Student: The target is the energy transducer TonB: MKIHTFLYFVFFLQFNCIAQVKTNQEYVTEFPPVSAADEMYNMSEIEVLPEFEGGIKAFYKYIANNYRYPNVESLKGRVYVEFVIEKDGSLADMKIIRDVGFGTGEEAIRVLQNCPKWKPGFFKGMPVRVRYTLPINISF

The starting minibinder is: MKRFKFNYGLMDIEDGKFIVPFIAYEIDENGEILDTEPLIYDVEIKYNPKLTIQENFKRALKKGKKLEQKIIKEEEEKQ

Tutor: All structures and outcomes here are computed predictions, with no affinity measurements behind them.

Student: Binder Tyr8 rests against target Met43 and Ser44, while Leu10 contacts target Phe59, Tyr60, Trp118 and Tyr132 and pairs backbones with Thr133. Is Tyr8Met+Leu10Met a gain or a loss for binding?

Tutor: Seemingly a large loss: the prediction cannot place the binder reliably. Flexible methionines may fit this surface poorly, but neither substitution can be blamed alone. The starting design remains our reference.

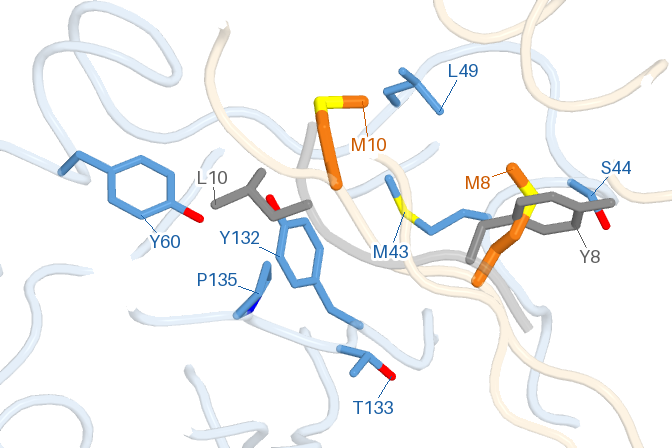
Tyr8Met+Leu10Met, with old side chains gray, new ones orange, and target residues, including Met43, Tyr60 and Tyr132, blue. In every panel, a dashed line is a polar contact in that particular model; a bond that most other predictions lack is treated as absent in the text.

Student: Binder Met11 touches target Ile56, and Ile40 lies against target Tyr80 and Arg98. Is Met11Ser+Ile40Thr favourable or unfavourable?

Tutor: Strongly unfavourable in the prediction, with no dependable bound arrangement. Making both side chains smaller and polar probably sacrifices hydrophobic packing, though their effects cannot be separated.

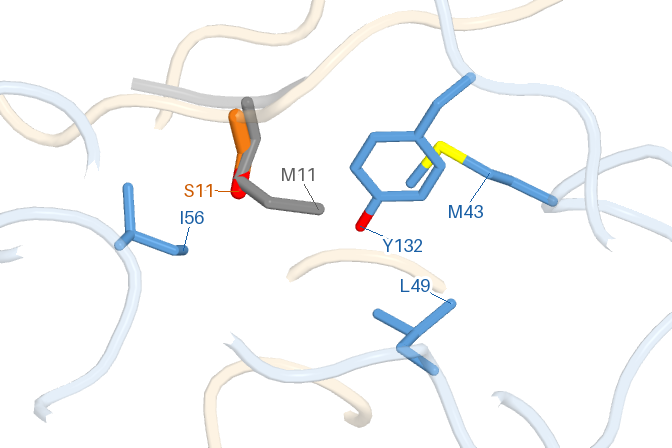
Met11Ser beside target Met43, Leu49, Ile56 and Tyr132.

Student: Binder Asp12 forms a salt bridge with target Lys57 and touches Tyr60. How does the Asp12His mutant bind compared with the reference?

Tutor: It is predicted to bind more tightly, and becomes the reference. His12 keeps the contact with target Tyr60 but loses the salt bridge. Its ring might suit an aromatic neighbour, but the contacts alone don't explain the gain.

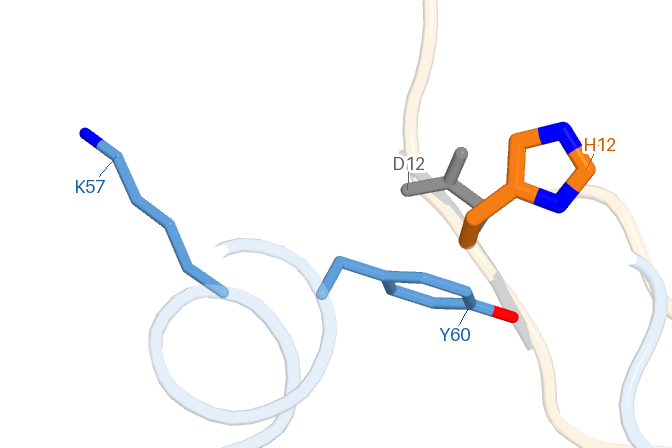
Asp12His with target Lys57 and Tyr60.

Student: Binder Leu10 sits in the target's aromatic patch, with Met11 against target Ile56. Should I expect Leu10Ser+Met11Pro to boost binding?

Tutor: No, expect a decline. Ser10 hydrogen-bonds to target Tyr60 and Tyr132 but leaves Phe59 and Trp118, and Pro11 only grazes the target. Binder Asn7 gains hydrogen bonds, yet in this setting the new polar contacts apparently fail to repay the lost packing.

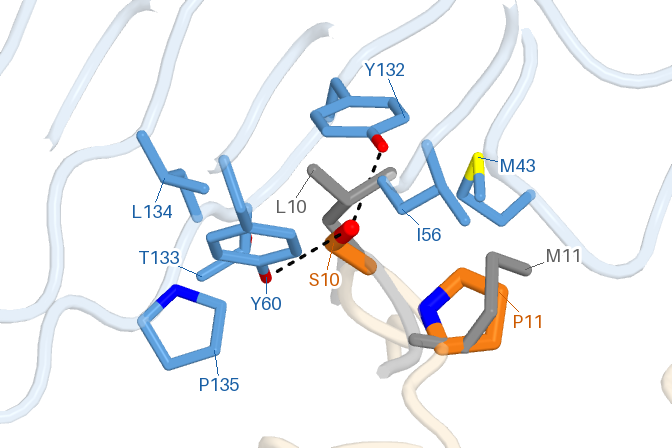
Leu10Ser+Met11Pro near target Ile56, Tyr60 and Tyr132.

Student: Binder Met11 touches target Ile56, His12 touches target Tyr60, and Glu37 pairs with target Arg98. Is the interaction likely to be reinforced by Met11Pro+His12Glu+Glu37Pro?

Tutor: Yes, it is predicted to be reinforced, and all three substitutions carry forward. In the loop, Pro11 meets target Met43 and Ile56, and its backbone hydrogen-bonds to Tyr60. Glu12 lies against target Tyr60 and Pro135, forms a salt bridge with Arg78 and hydrogen-bonds to Asn137. Together these plausibly outweigh the salt bridge lost at Pro37.

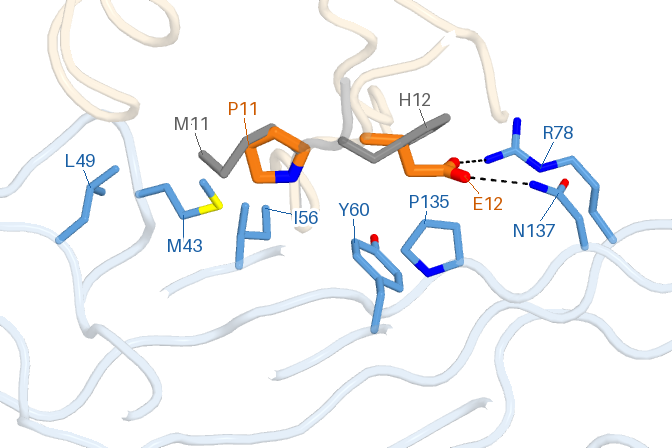
Met11Pro+His12Glu among target Met43, Ile56, Tyr60, Arg78 and Asn137.

Student: Binder Pro11 and the helix residue Ile53 both touch target Ile56, while Gln54 hydrogen-bonds to the target backbone at Glu47 and Leu49. Is binding diminished in Pro11Met+Ile53Asn+Gln54Ile?

Tutor: Yes, greatly diminished, as modelled. Met11 retains only target Ile56, Asn53 hardly reaches the surface, and Ile54 touches target Leu49 without the hydrogen bonds. Weakening the loop and helix contacts together is the likely cost.

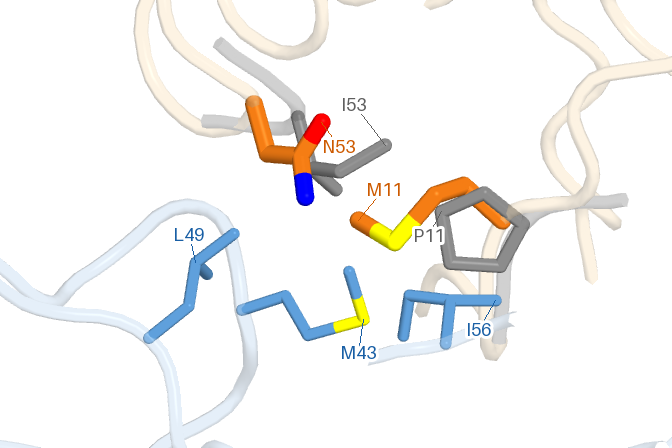
Pro11Met+Ile53Asn beside target Met43, Leu49 and Ile56.

Student: Binder Ile40 extends from a strand onto target Tyr80 and Arg98. In your view, is Ile40Tyr a gain or a loss?

Tutor: A large predicted loss. Tyr40 keeps those partners, but binder Glu12 loses target Arg78 and Pro135, and binder Pro38 loses target Ile97. The bulkier ring may disturb how its neighbours sit.

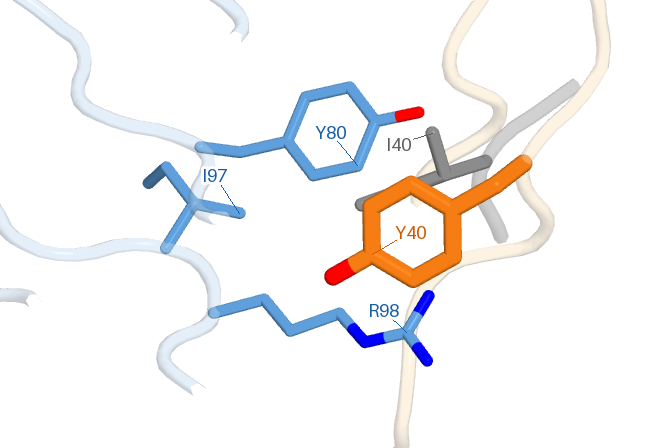
Ile40Tyr against target Tyr80, Ile97 and Arg98.

Student: Binder Tyr25 hydrogen-bonds to target Glu82 and touches Ile97, while Ile40 covers target Tyr80 and Arg98. Is Tyr25Arg+Ile40Lys favourable or unfavourable?

Tutor: Very unfavourable, by prediction. The binder shifts, Arg25 makes no bond to target Glu82, and Lys40 brings positive charge close to target Arg98. Repulsion and the missing hydrogen bond could both contribute.

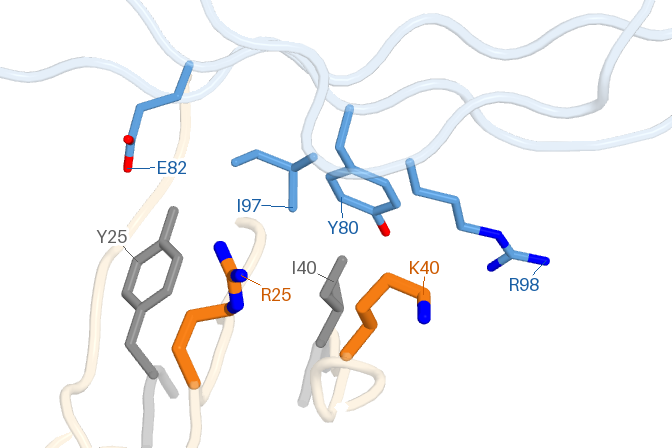
Tyr25Arg+Ile40Lys with target Tyr80, Glu82, Ile97 and Arg98.

Student: Binder Ile23, on a strand, leans on target Thr133. How does Ile23Ala compare with the reference?

Tutor: It is expected to bind far more weakly. Ala23 has no lasting contact with the target, suggesting that a methyl group is too short to fill the space isoleucine occupies.

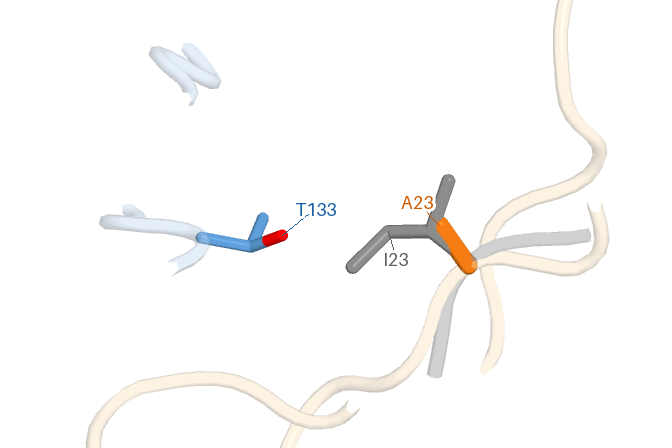
Ile23Ala opposite target Thr133.

Student: Binder Pro21 touches target Pro135, and Phe57 covers target Met43, Ser44 and Leu49. Should I expect a boost from Pro21Met+Phe57Leu?

Tutor: No, expect a steep decline. Met21 contacts target Tyr80 and Thr133 instead, and Leu57 loses target Ser44. The binder moves, and its Leu10 and Glu12 stop packing against target Tyr60. The altered shapes probably unsettle the wider fit.

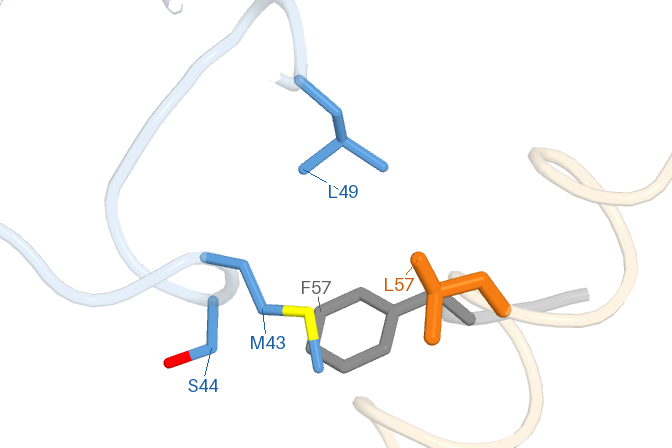
Phe57Leu beside target Met43, Ser44 and Leu49.

Student: Binder Asn7 only skims the target, Glu12 pairs with target Arg78, and Pro38 touches target Ile97. Is Asn7Ala+Glu12Gln+Pro38Leu likely to reinforce the interaction?

Tutor: No, it is predicted to undermine it. In a shifted pose, Gln12 offers target Arg78 a hydrogen bond in place of the salt bridge, and Leu38 finds no steady partner. Losing the charge pairing may matter, although binder Asp35 gains one with target Lys95.

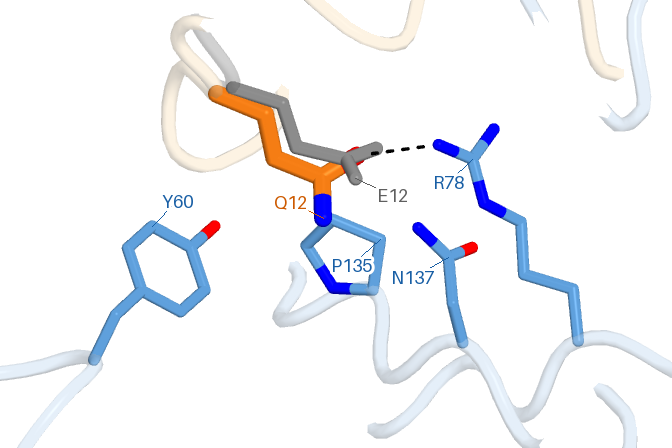
Glu12Gln near target Tyr60, Arg78 and Pro135, with the old binder laid onto the new pose.

Student: Binder Gly9 brushes target Met43 and Thr133, and Pro11 nestles against target Met43 and Ile56. Is binding diminished in Gly9Thr+Pro11Trp?

Tutor: Yes, predicted binding falls sharply, and no trustworthy pose emerges. There are no new contacts to interpret, but the added bulk could crowd this stretch or change its backbone shape.

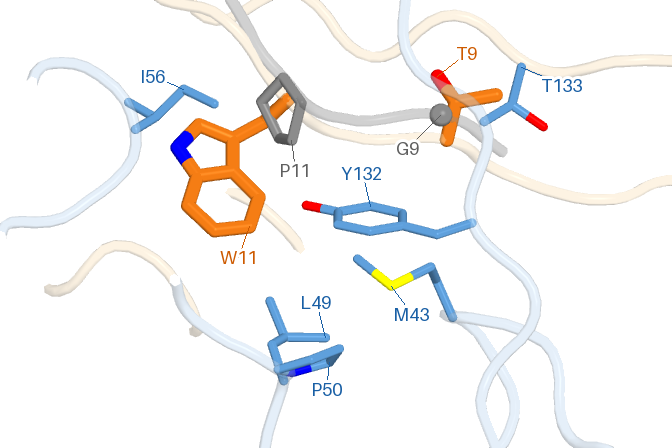
Gly9Thr+Pro11Trp near target Met43, Ile56, Tyr132 and Thr133.

Student: Binder Leu10 contacts target Ile56 and the aromatic patch, while Asp42 pairs with target Arg78. Is Leu10Ser+Asp42Glu a gain or a loss?

Tutor: A predicted gain, making this mutant the reference. Ser10 hydrogen-bonds to target Tyr60 and Tyr132 and keeps the backbone pairing with Thr133. Glu42 preserves the salt bridge, and binder Asn7 now bonds to the target backbone at Met43 and Arg131. Ser10 with Pro11 fares worse in the earlier mutant, so their value may depend on binder positions 12, 37 and 42; the longer Glu42 might also help by itself.

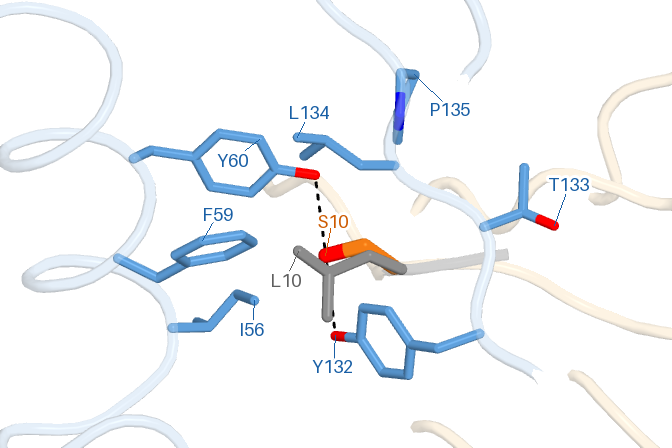
Leu10Ser among target Phe59, Tyr60, Tyr132 and Thr133.

Student: Binder Tyr25 hydrogen-bonds to target Glu82. Is Tyr25Leu favourable or unfavourable?

Tutor: Markedly unfavourable, as computed. Leu25 touches target Ile97 but has no hydroxyl to offer Glu82, and binder Pro11, Glu12 and Pro21 also lose contacts. The tyrosine's hydrogen bond probably helps align the sheet.

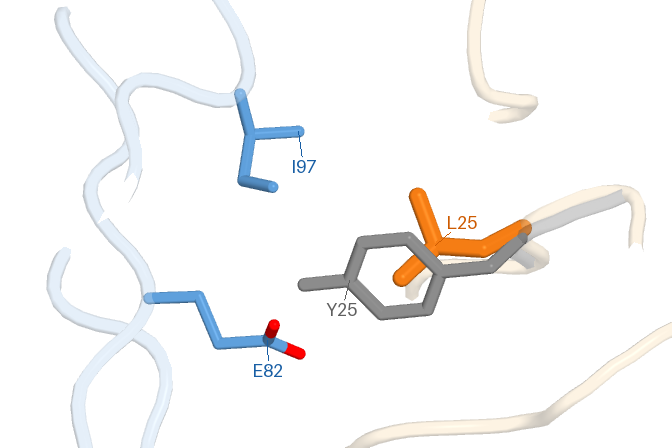
Tyr25Leu beside target Glu82 and Ile97, with the old binder superimposed on the new pose.

Student: Binder Gln54 bonds to the target backbone at Glu47 and Leu49 and lies against Val48 and Leu49. How does Gln54Lys compare with the reference?

Tutor: Its modelled binding is much weaker. Lys54 holds onto target Glu47 but loses Val48 and Leu49. Glutamine's amide both donates and accepts hydrogen bonds, whereas lysine's side chain only donates, which likely suits this exposed backbone less well.

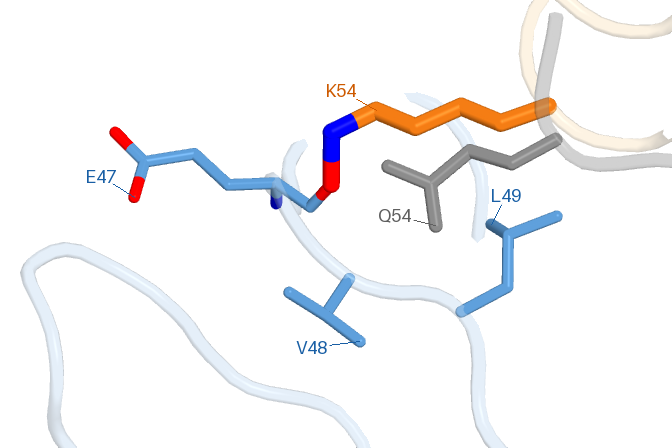
Gln54Lys along target Glu47, Val48 and Leu49.

Student: Binder Ser10 bonds to target Tyr60 and Tyr132, Pro11's backbone to target Tyr60, and Glu42 pairs with target Arg78. Should Ser10Leu+Pro11Gln+Glu42Arg boost binding?

Tutor: No, expect a decline. Leu10 regains the aromatic patch and Gln11 keeps the backbone bond, but binder Asn7 loses its hydrogen bonds. Arg42 also faces target Arg78, so repulsion plausibly contributes.

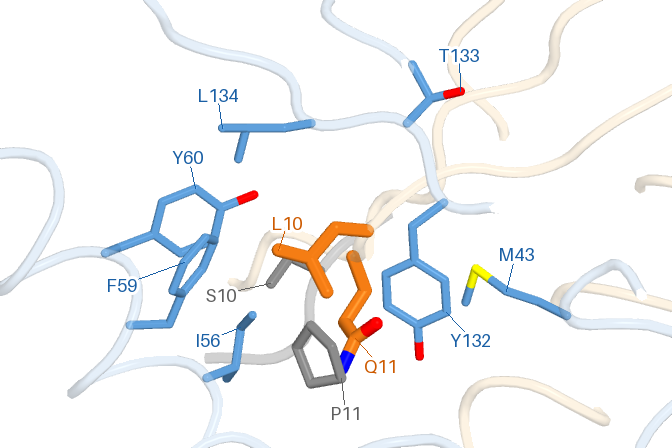
Ser10Leu+Pro11Gln near target Ile56, Phe59, Tyr60 and Tyr132.

Student: Binder Ser10 bonds to those same tyrosines, Glu12 pairs with target Arg78, and Gln54 holds the target backbone. Is Ser10Pro+Glu12Asp+Gln54Arg likely to reinforce the interaction?

Tutor: No, it is predicted to be severely undermined, with the binder displaced. Pro10 makes nonpolar contacts but loses the pairing with target Thr133, perhaps because proline lacks a backbone NH. Asp12 turns to target Lys57, and Arg54 retains only target Glu47. Any of these could hurt.

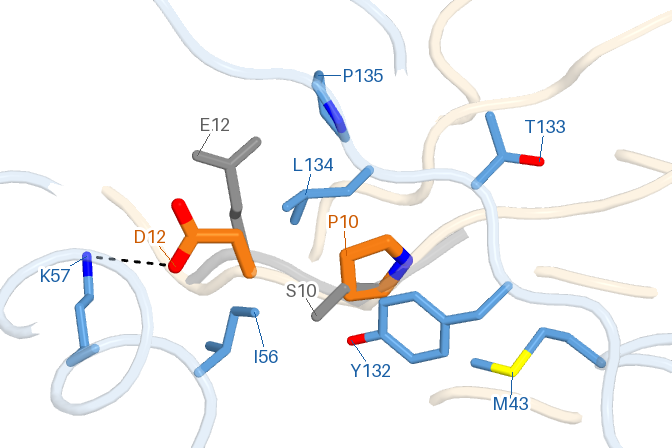
Ser10Pro+Glu12Asp near target Lys57, Tyr132 and Thr133, with the old binder overlaid on the new pose.

Student: Binder Lys5 and Lys65 graze target Asn42 and Ser44 respectively, while Glu12 engages target Tyr60, Arg78 and Pro135. Is binding diminished in Lys5Gly+Glu12Leu+Lys65Val?

Tutor: Yes, heavily, according to the prediction. Gly5 and Val65 make no persistent contacts, and Leu12 keeps its neighbours without the salt bridge. The pose changes and binder Glu14 takes over target Arg78, apparently without making up for the combined losses.

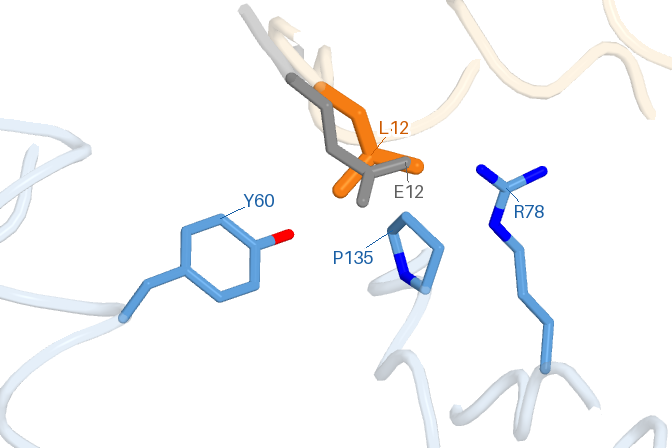
Glu12Leu against target Tyr60, Arg78 and Pro135.

Student: Which design is best overall?

Tutor: The one carrying Leu10Ser+Met11Pro+Asp12Glu+Glu37Pro+Asp42Glu, predicted to bind far better than the start, with a confidently modelled interface: MKRFKFNYGSPEIEDGKFIVPFIAYEIDENGEILDTPPLIYEVEIKYNPKLTIQENFKRALKKGKKLEQKIIKEEEEKQ

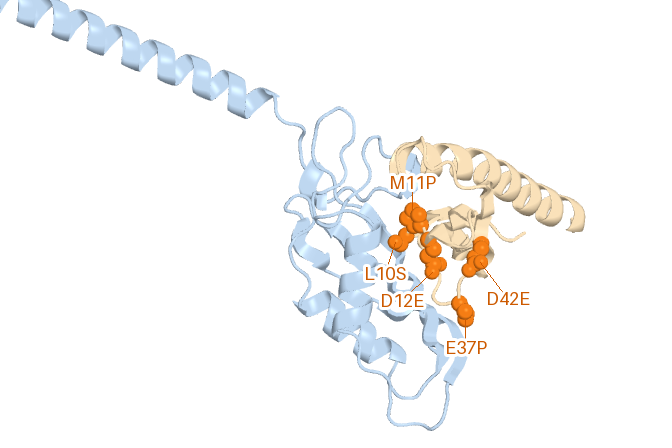
The final complex, with the target pale blue, the binder pale orange, and side chains that differ from the start as orange spheres.

Student: What does this target want from a binder?

Tutor: The predictions favour a loop whose backbone bonds to target Thr133 and Tyr60, with Ser10 and Pro11 accompanied by glutamates at binder positions 12 and 42 facing target Arg78. These residues arrive in combinations, so their individual worth is uncertain.

Single substitutions give the clearest evidence. They favour isoleucine at binder position 23 against target Thr133, isoleucine at 40 against target Tyr80 and Arg98, tyrosine at 25 to bond with target Glu82, and glutamine at 54 to bond with the target backbone. Hydrophobic Ile53 and Phe57 on the binder helix also look worth keeping, on less direct evidence.

The predictions argue against shrinking binder position 23, putting a bulky ring at 40, removing the hydrogen-bonding ring at 25, or replacing the amide at 54. More tentatively, they disfavour positive charge beside target Arg78 or Arg98, and extra bulk at binder positions 9 and 11.